Interviewer: What is the target, and where does the binder sit?

Designer: It is a Paenibacillus protein containing a resolvase/invertase-type recombinase catalytic domain, possibly represented by just one domain. The site spans strands, helices and neighboring loops. All structures and effects on binding discussed here come from computer models, not measurements.

Interviewer: The target sequence is: MNMTNLTVAFYIRGETPRTINKQYLTLQQFCYDYQVAHEDVIILKDIVKSDAPRPSLEPVLSGSTKIDVLVVQSYHILHIDHDQFQKISEQLSKHDVSLLILNEQKTGEAI

The starting minibinder, 78 residues long, is: SSEEERERNRARLREIIAEVLRGLVRELLVERGLVPEESAERVAREFVEEFLRNLKPGEVIDNELLLSEAEEFLKARQ

Backbone model:
């Protein structure tokens, strides 16, 4: 993989604004710590249940939006059901989107 | 110019991903007892450098992949 010009997007999803705000605050702290302008970070956000449509993620899954790395805090952000997670990861792989999963099993693990 | 700034930010984001991976790998190395705790940061840095050089597009980067690749990395250095 050529690391020089990666396009990175962070995906956050939750059923409530509180869950979303926690992920967003973590990302804001991340941007502050690494001195990255917030407007230069691609943030995809869906306030939906796991089994609902994901309008912000769909362009990446279809290949309409070109992303090199998609970052999520945990597997459950993409989907709580293993089979549906697998389908999403296969769609990402078809478009050469690498998926970085920061925390496999526990909410709130630090970055 | 703003284009130069955006290019620097993209390069900065790449370095941030590497730093995130180093942290994840360091924790895995300590948790699994694969290296002494005092070596974990150095080994994680060395491993991540090689890991990213060889990473295939479209791969799922999770603890399972990082652990298996780190074990192979350590085995190759025996």
């Amino acid at each position: 993989m050529n690391m020089t010009n990666l396009t990175v997007a962070f995906y956050i999803r939750g059923e409530t604004p509180r869950t979303i705000n926690k992920q967003y605050l973590t990302l804001q702290q991340f941007c502050y710590d690494y001195q990255v302008a917030h407007e230069d970070v691609i943030i995809l956000k869906d306030i939906v249940k796991s089994d609902a449509p994901r309008p912000s993620l769909e362009p990446v899954l279809s290949g309409s939006t070109k992303i090199d790395v998609l970052v999520v805090q945990s597997y459950h952000i993409l989907h709580i059901d293993h089979d549906q997670f697998q389908k999403i990861s296969e769609q990402l792989s078809k478009h050469d989107v690498s998926l970085l999963i920061l925390n496999e099993q526990k909410t709130g693990e630090a970055i | 110019s703003s284009e130069e700034e955006r290019e620097r930010n993209r390069a900065r984001l790449r370095e941030i991903i590497a730093e995130v991976l180093r942290g994840l790998v360091r924790e895995l190395l300590v948790e699994r007892g694969l290296v002494p705790e005092e070596s974990a940061e150095r080994v994680a840095r060395e491993f991540v450098e090689e890991f990213l050089r060889n990473l295939k597009p479209g791969e799922v980067i999770d603890n399972e992949l990082l652990l298996s690749e780190a074990e192979e990395f350590l085995k190759a250095r025996q």

What about the binder replacements N9S and R53D? N9, in the first helix, hydrogen-bonds to target D40, while R53, in the second, grazes target M1.

Designer: The pair is predicted to be deleterious. Both contacts persist, but binder N63 loses target E104. Nothing at the replaced positions explains the result.

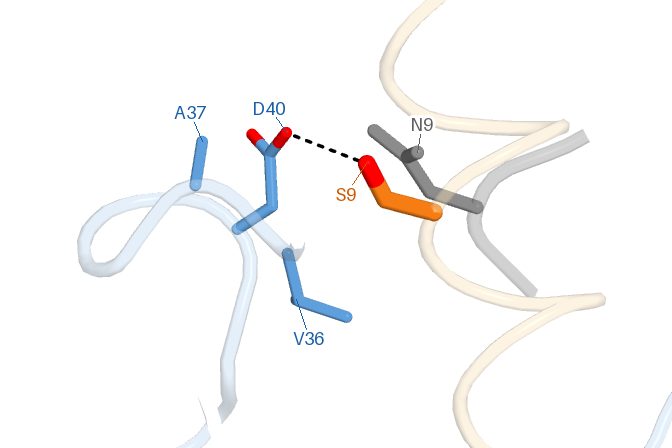
N9S beside target V36, A37 and D40, with the old side chain gray, the new one orange and the target blue. Throughout, dashed lines are the polar contacts of just the one model drawn; the text goes by what most predictions agree on, which may be fewer bonds.

Interviewer: And L24R? This first-helix leucine just reaches target I101 and L102.

Designer: The calculation disfavors it. Arginine hydrogen-bonds to both backbones, but binder I16 and I17 lose packing against target V36 and V8, which may outweigh the gain.

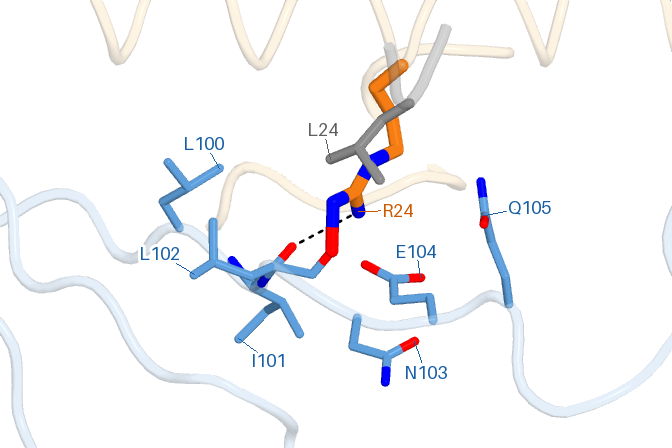
L24R beside target I101 and L102.

Interviewer: What about L24K with R10Q, whose arginine skims target N5 and L6?

Designer: This variant is predicted to be beneficial and becomes the baseline, the design that subsequent variants build on and are compared with. K24 bonds to the backbone of target I101 and L102, and Q10 to that of V8. Binder R14 adds backbone bonds too. These probably help, though neither replacement can take sole credit.

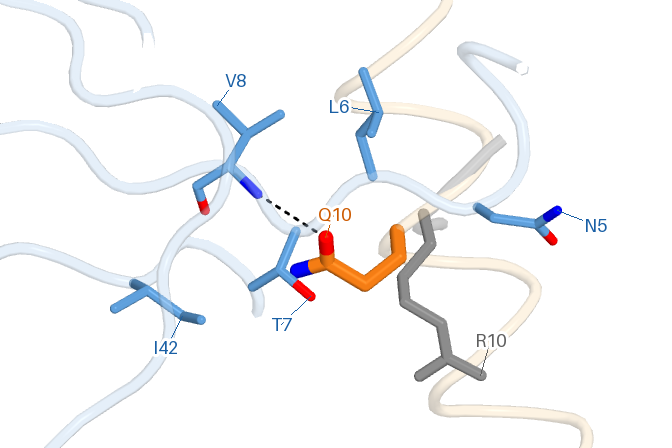
R10Q near target N5, L6 and V8.

Interviewer: How about L13M, R53D and E59V? L13 lightly contacts target V8 and F10, R53 grazes M1, and E59 pairs the binder's strand with target L99.

Designer: They are favored, and all three carry forward. M13 packs against target V8 and F10, V59 adds a backbone bond to target S98, and D53 stays peripheral. Fuller hydrophobic packing plausibly contributes.

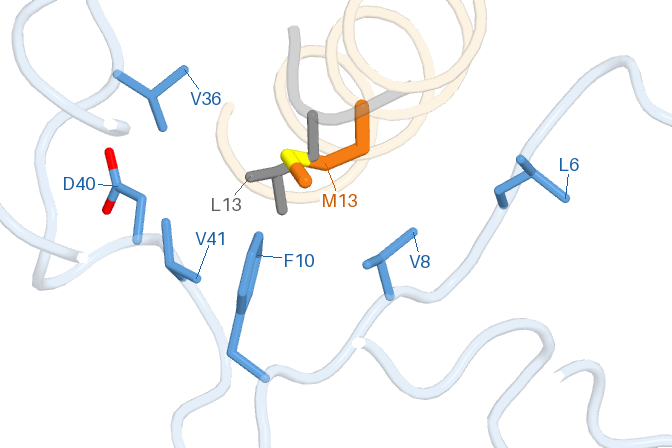
L13M among target V8, F10 and V36.

Interviewer: And K24E with L52M? K24 bonds to the target backbone at I101 and L102, while L52 now hardly meets target M3.

Designer: The prediction is deleterious. M52 only brushes target L6, and E24 loses both bonds, probably because glutamate cannot donate hydrogen bonds to backbone carbonyls.

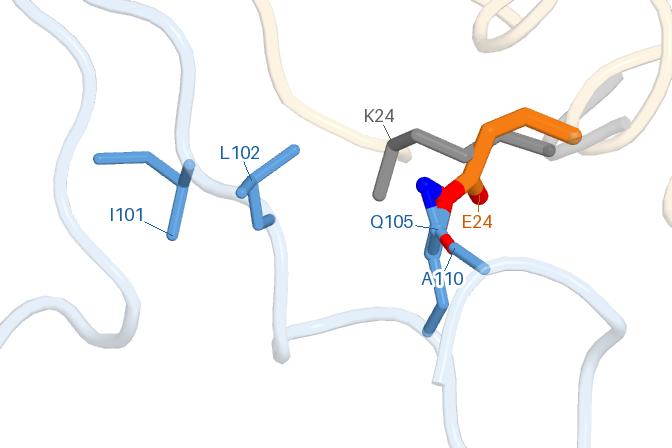
K24E beside target I101 and L102.

Interviewer: What of V59D and I61K? Both strand residues pair with the target backbone at L99, and I61 also bonds to I101 and rests against L100.

Designer: They are strongly disfavored. The binder adopts a different pose, with D59 disengaged and K61 against target N5, L6 and T7. A charge facing target L100 may be incompatible with the original pairing, although the replacements aren't separated.

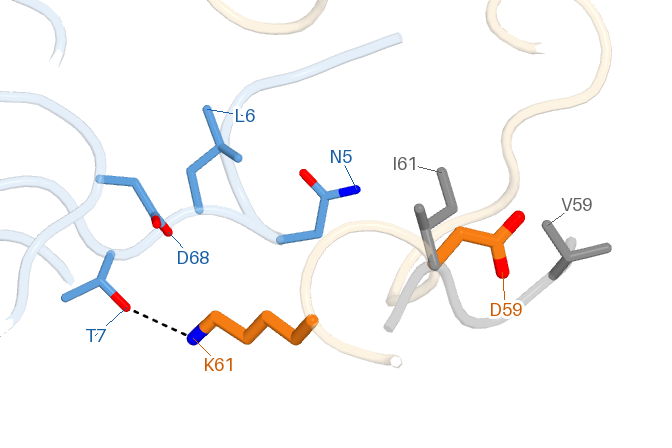
I61K and V59D near target N5, L6 and T7, with the earlier binder superimposed on the variant's pose.

Interviewer: Consider R12E, L52F and P57A. R12 contacts target Y34 and V36, L52 skims M3, and the loop residue P57 rests on target D96.

Designer: Together they are predicted to be neutral, so the baseline stays. E12 loses the bond to target Y34, F52 packs against L6, and A57 keeps D96. Gains and losses may cancel.

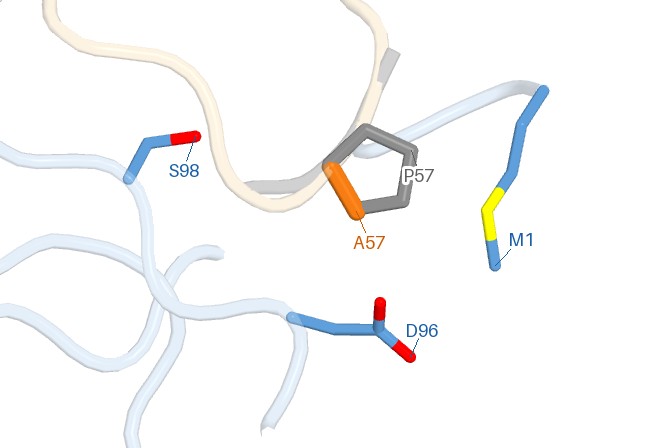
P57A near target D96 and S98.

Interviewer: And V59H with D62R? V59 bonds to target S98 and L99, while D62 contacts target Y75 and I101, near the negative E104.

Designer: The calculation disfavors them. R62 keeps the Y75 bond and removes the like-charge pairing, but loses packing. Backbone bonds to target S98 and I101 also disappear, so poorer strand pairing may be the cost.

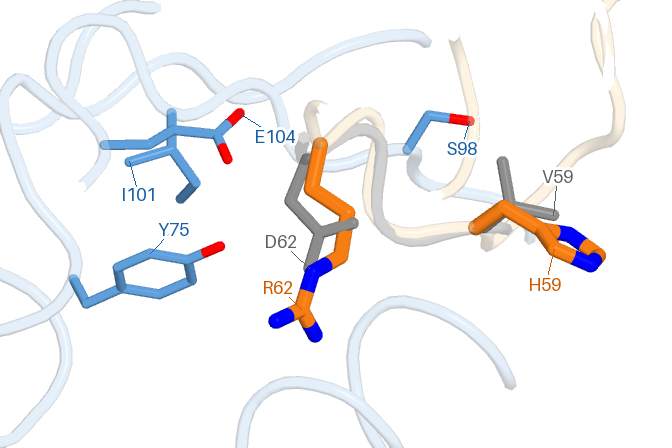
D62R and V59H with target Y75, S98, I101 and E104.

Interviewer: What about E7S, at a first-helix position with no consistent target contact?

Designer: It comes out neutral and isn't kept. Serine only grazes target N5, presumably too little to matter.

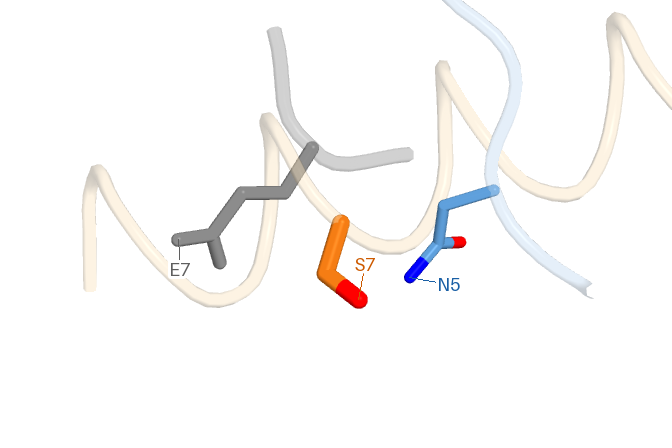
E7S near target N5.

Interviewer: How does N9S fare with I16V? N9 bonds to target D40, and I16 lies against target F30 and Y34.

Designer: The pair is predicted to be beneficial and joins the baseline. S9 keeps its bond, V16 adds target V36, and binder Q10 gains a backbone bond with target L6. Smaller side chains may let the helix settle more closely.

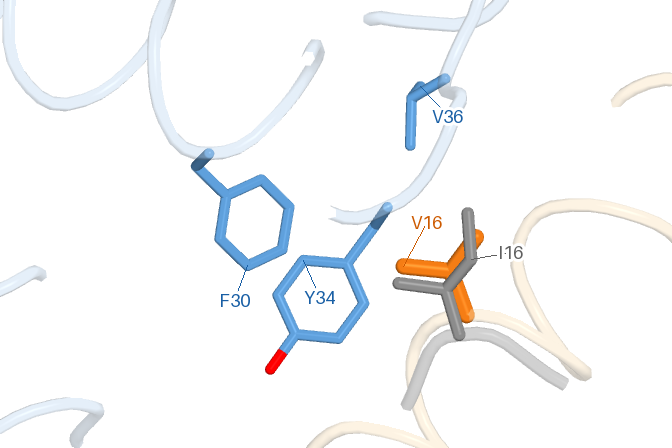
I16V against target F30, Y34 and V36.

Interviewer: And D53N with L74I? D53 scarcely reaches target M1, and L74, in the third helix, makes no lasting contact.

Designer: The predicted effect is neutral, and neither is retained. Both new residues stay off the interface, which probably explains it.

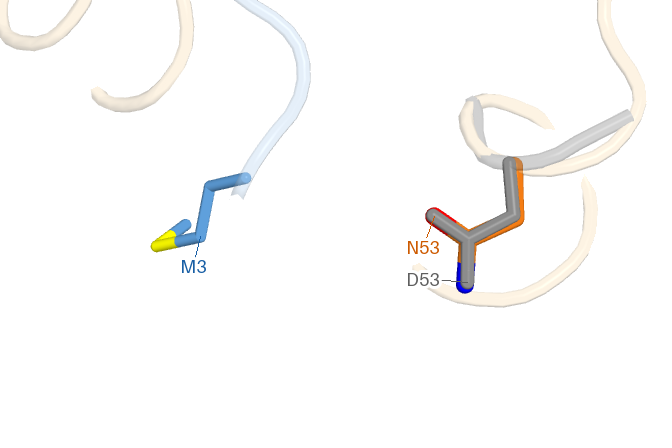
D53N with target M3.

Interviewer: What about S9Y, replacing the serine that bonds to target D40?

Designer: The calculation finds little difference, so serine stays. Tyrosine bonds to the backbone of target V8 and I42, but binder R12 loses its salt bridge to D40, perhaps an even trade.

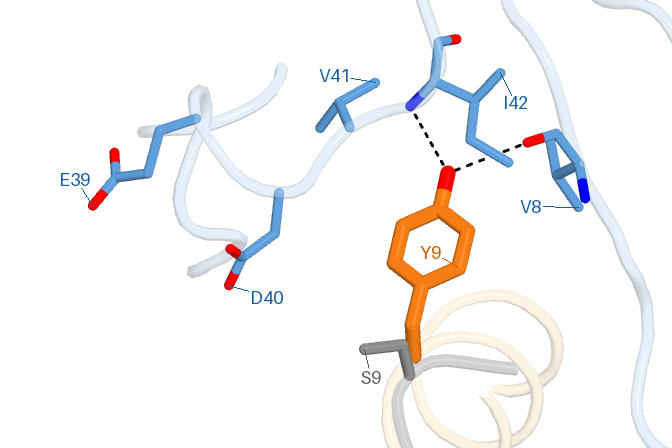
S9Y among target V8, D40, V41 and I42.

Interviewer: And Q10F with R14K? The existing pair packs along the target's N-terminal loop, hydrogen-bonding to M3, L6 and T7.

Designer: That variant is predicted to be deleterious. F10 merely brushes target L6, while K14 keeps some packing but no hydrogen bond. The loop seems to need polar partners with suitable reach.

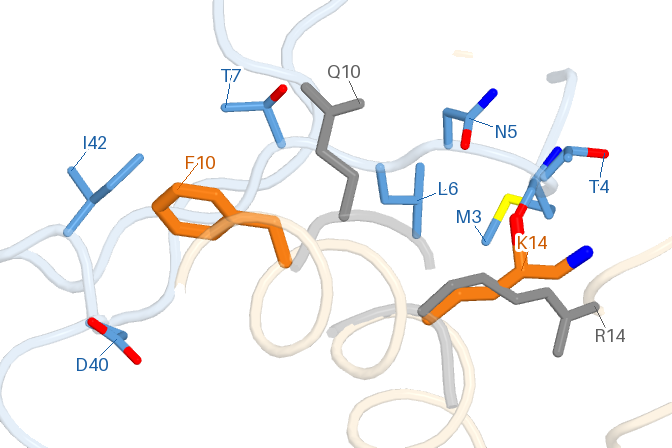
Q10F and R14K along target residues M3 to T7.

Interviewer: What of V16I and D53E? V16 contacts target F30, Y34 and V36, and D53 skims M1.

Designer: They are disfavored. I16 touches the same residues and E53 remains marginal, but binder Q10 loses contacts with target N5 and L6. That fits the idea that extra bulk at 16 shifts the helix, without proving it.

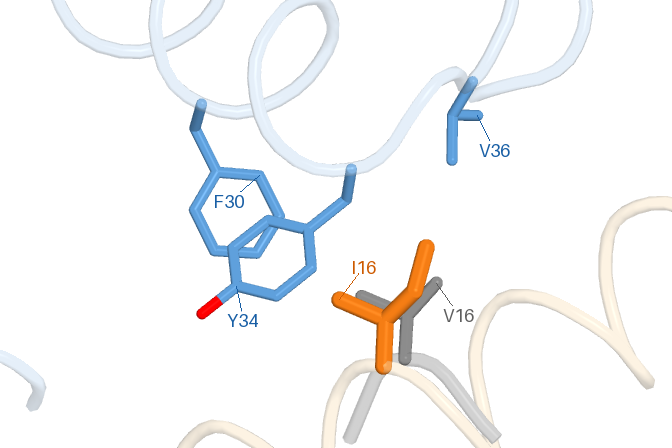
V16I against target F30, Y34 and V36.

Interviewer: How about S9N, L55A and V59E? S9 bonds to target D40, L55 grazes M1 and S98, and V59 bonds to S98 and L99.

Designer: The combination is predicted to be neutral and isn't adopted. N9 bonds to the backbone of target D40, A55 loses contact, and E59 still pairs with target L99. Preserving that pairing may be enough.

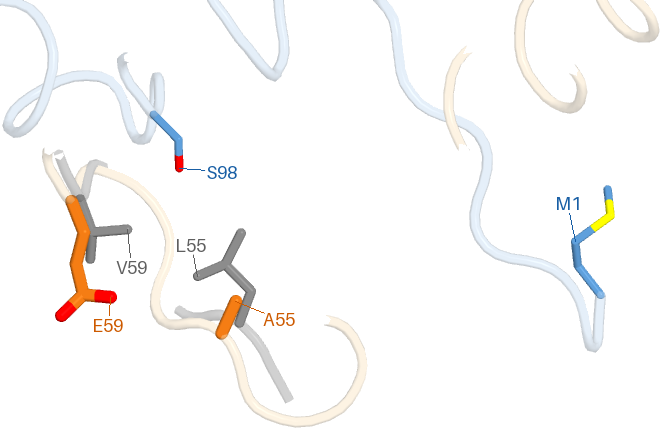
V59E and L55A near target M1 and S98.

Interviewer: And A11P with L55F? A11 lightly touches target T4 and N5, as L55 does M1 and S98.

Designer: The outcome is neutral, leaving the baseline unchanged. P11 makes no regular contact, F55 packs against target M3, and binder E27 gains a salt bridge to target K106. Bonds lost at binder S9 and Q10, perhaps through proline straining the helix, may offset that.

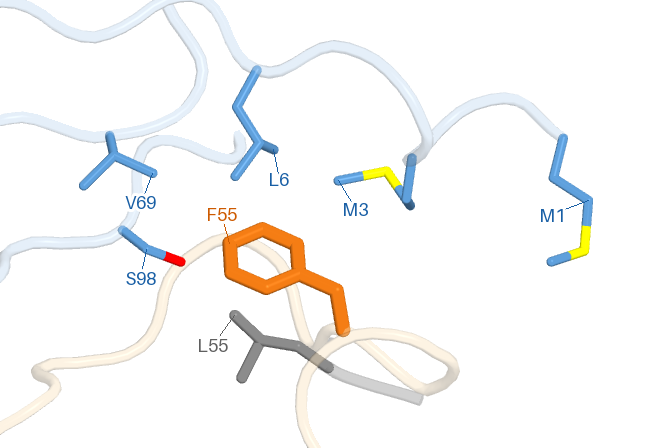
L55F near target M1, M3 and L6.

Interviewer: What about G23D? This first-helix glycine has no stable target contact.

Designer: The calculation favors it, and it enters the baseline. Aspartate hydrogen-bonds to target Y34 and packs against it, likely adding an anchor. Replacing glycine may also steady the helix.

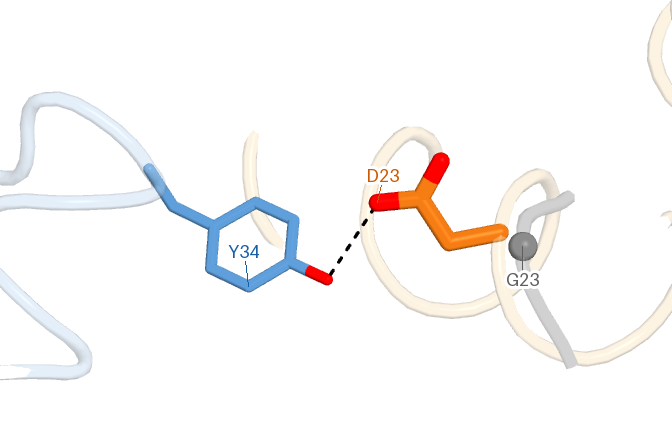
G23D beside target Y34.

Interviewer: And S9K, V20T and G58A? S9 bonds to target D40, V20 covers F30 and Y34, and the G58 backbone bonds to target S93 and S98.

Designer: They are predicted to be strongly deleterious. No reliable pose emerges, so contacts cannot explain why. Threonine might suit the aromatic patch poorly, or alanine might distort the loop.

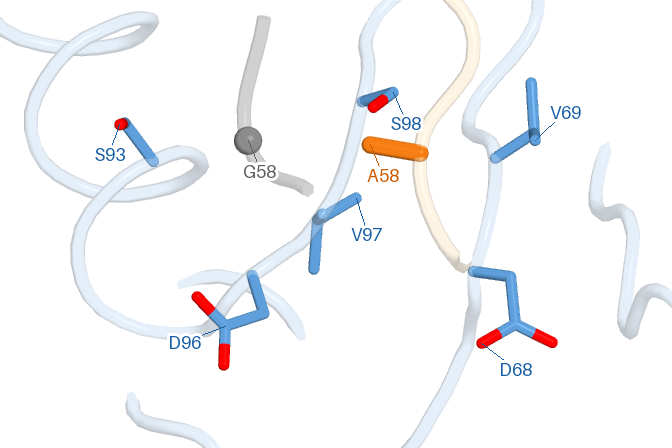
G58A near target S93, D96 and S98, with the variant superimposed on the baseline pose.

Interviewer: What about I17K? This isoleucine packs against target L6 and V8.

Designer: It is strongly disfavored. Lysine keeps only L6, while binder Q10 loses its hydrogen bonds and R12 its salt bridge. Burying a charge on this hydrophobic surface probably unsettles the helix.

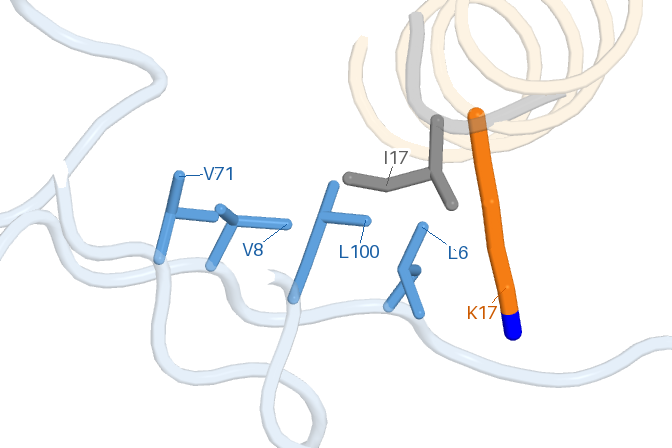
I17K among target L6, V8, V71 and L100.

Interviewer: Which design comes out best overall?

Designer: The one carrying N9S, R10Q, L13M, I16V, G23D, L24K, R53D and E59V. The calculation strongly favors it over the start and models its interface confidently. Its sequence is: SSEEERERSQARMREVIAEVLRDKVRELLVERGLVPEESAERVAREFVEEFLDNLKPGVVIDNELLLSEAEEFLKARQ

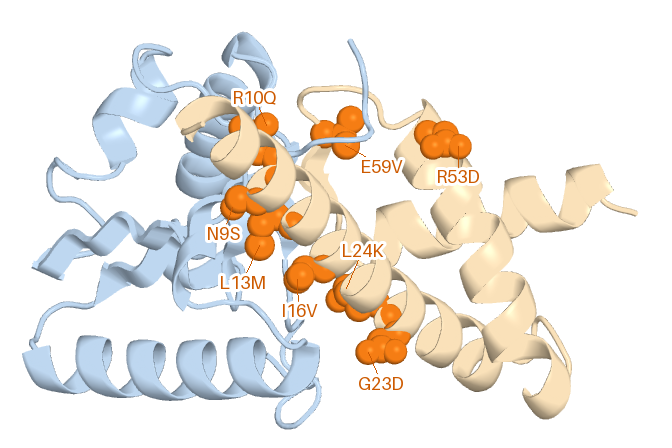
The final complex, with the target pale blue, the binder pale orange and side chains that differ from the start as orange spheres.

Interviewer: So what does this target want from a binder?

Designer: The predictions favor a hydrophobic helix face, with binder M13 and I17 covering target L6, V8 and F10, and compact V16 and V20 against F30. Polar residues border it: Q10 and R14 bond to the target's N-terminal loop, S9 and R12 to target D40, D23 to Y34, and K24 to the I101 and L102 backbone.

They also favor a binder strand paired with target L99 and I101, with G58 leading in, hydrophobic I61 against target L100, and D62 beside target Y75. Binder positions 7, 9 and 55 appear more tolerant. What they disfavor is a charge at 17, and probably at 61, along with replacements that sacrifice strand pairing or the hydrogen bonds made by both Q10 and R14.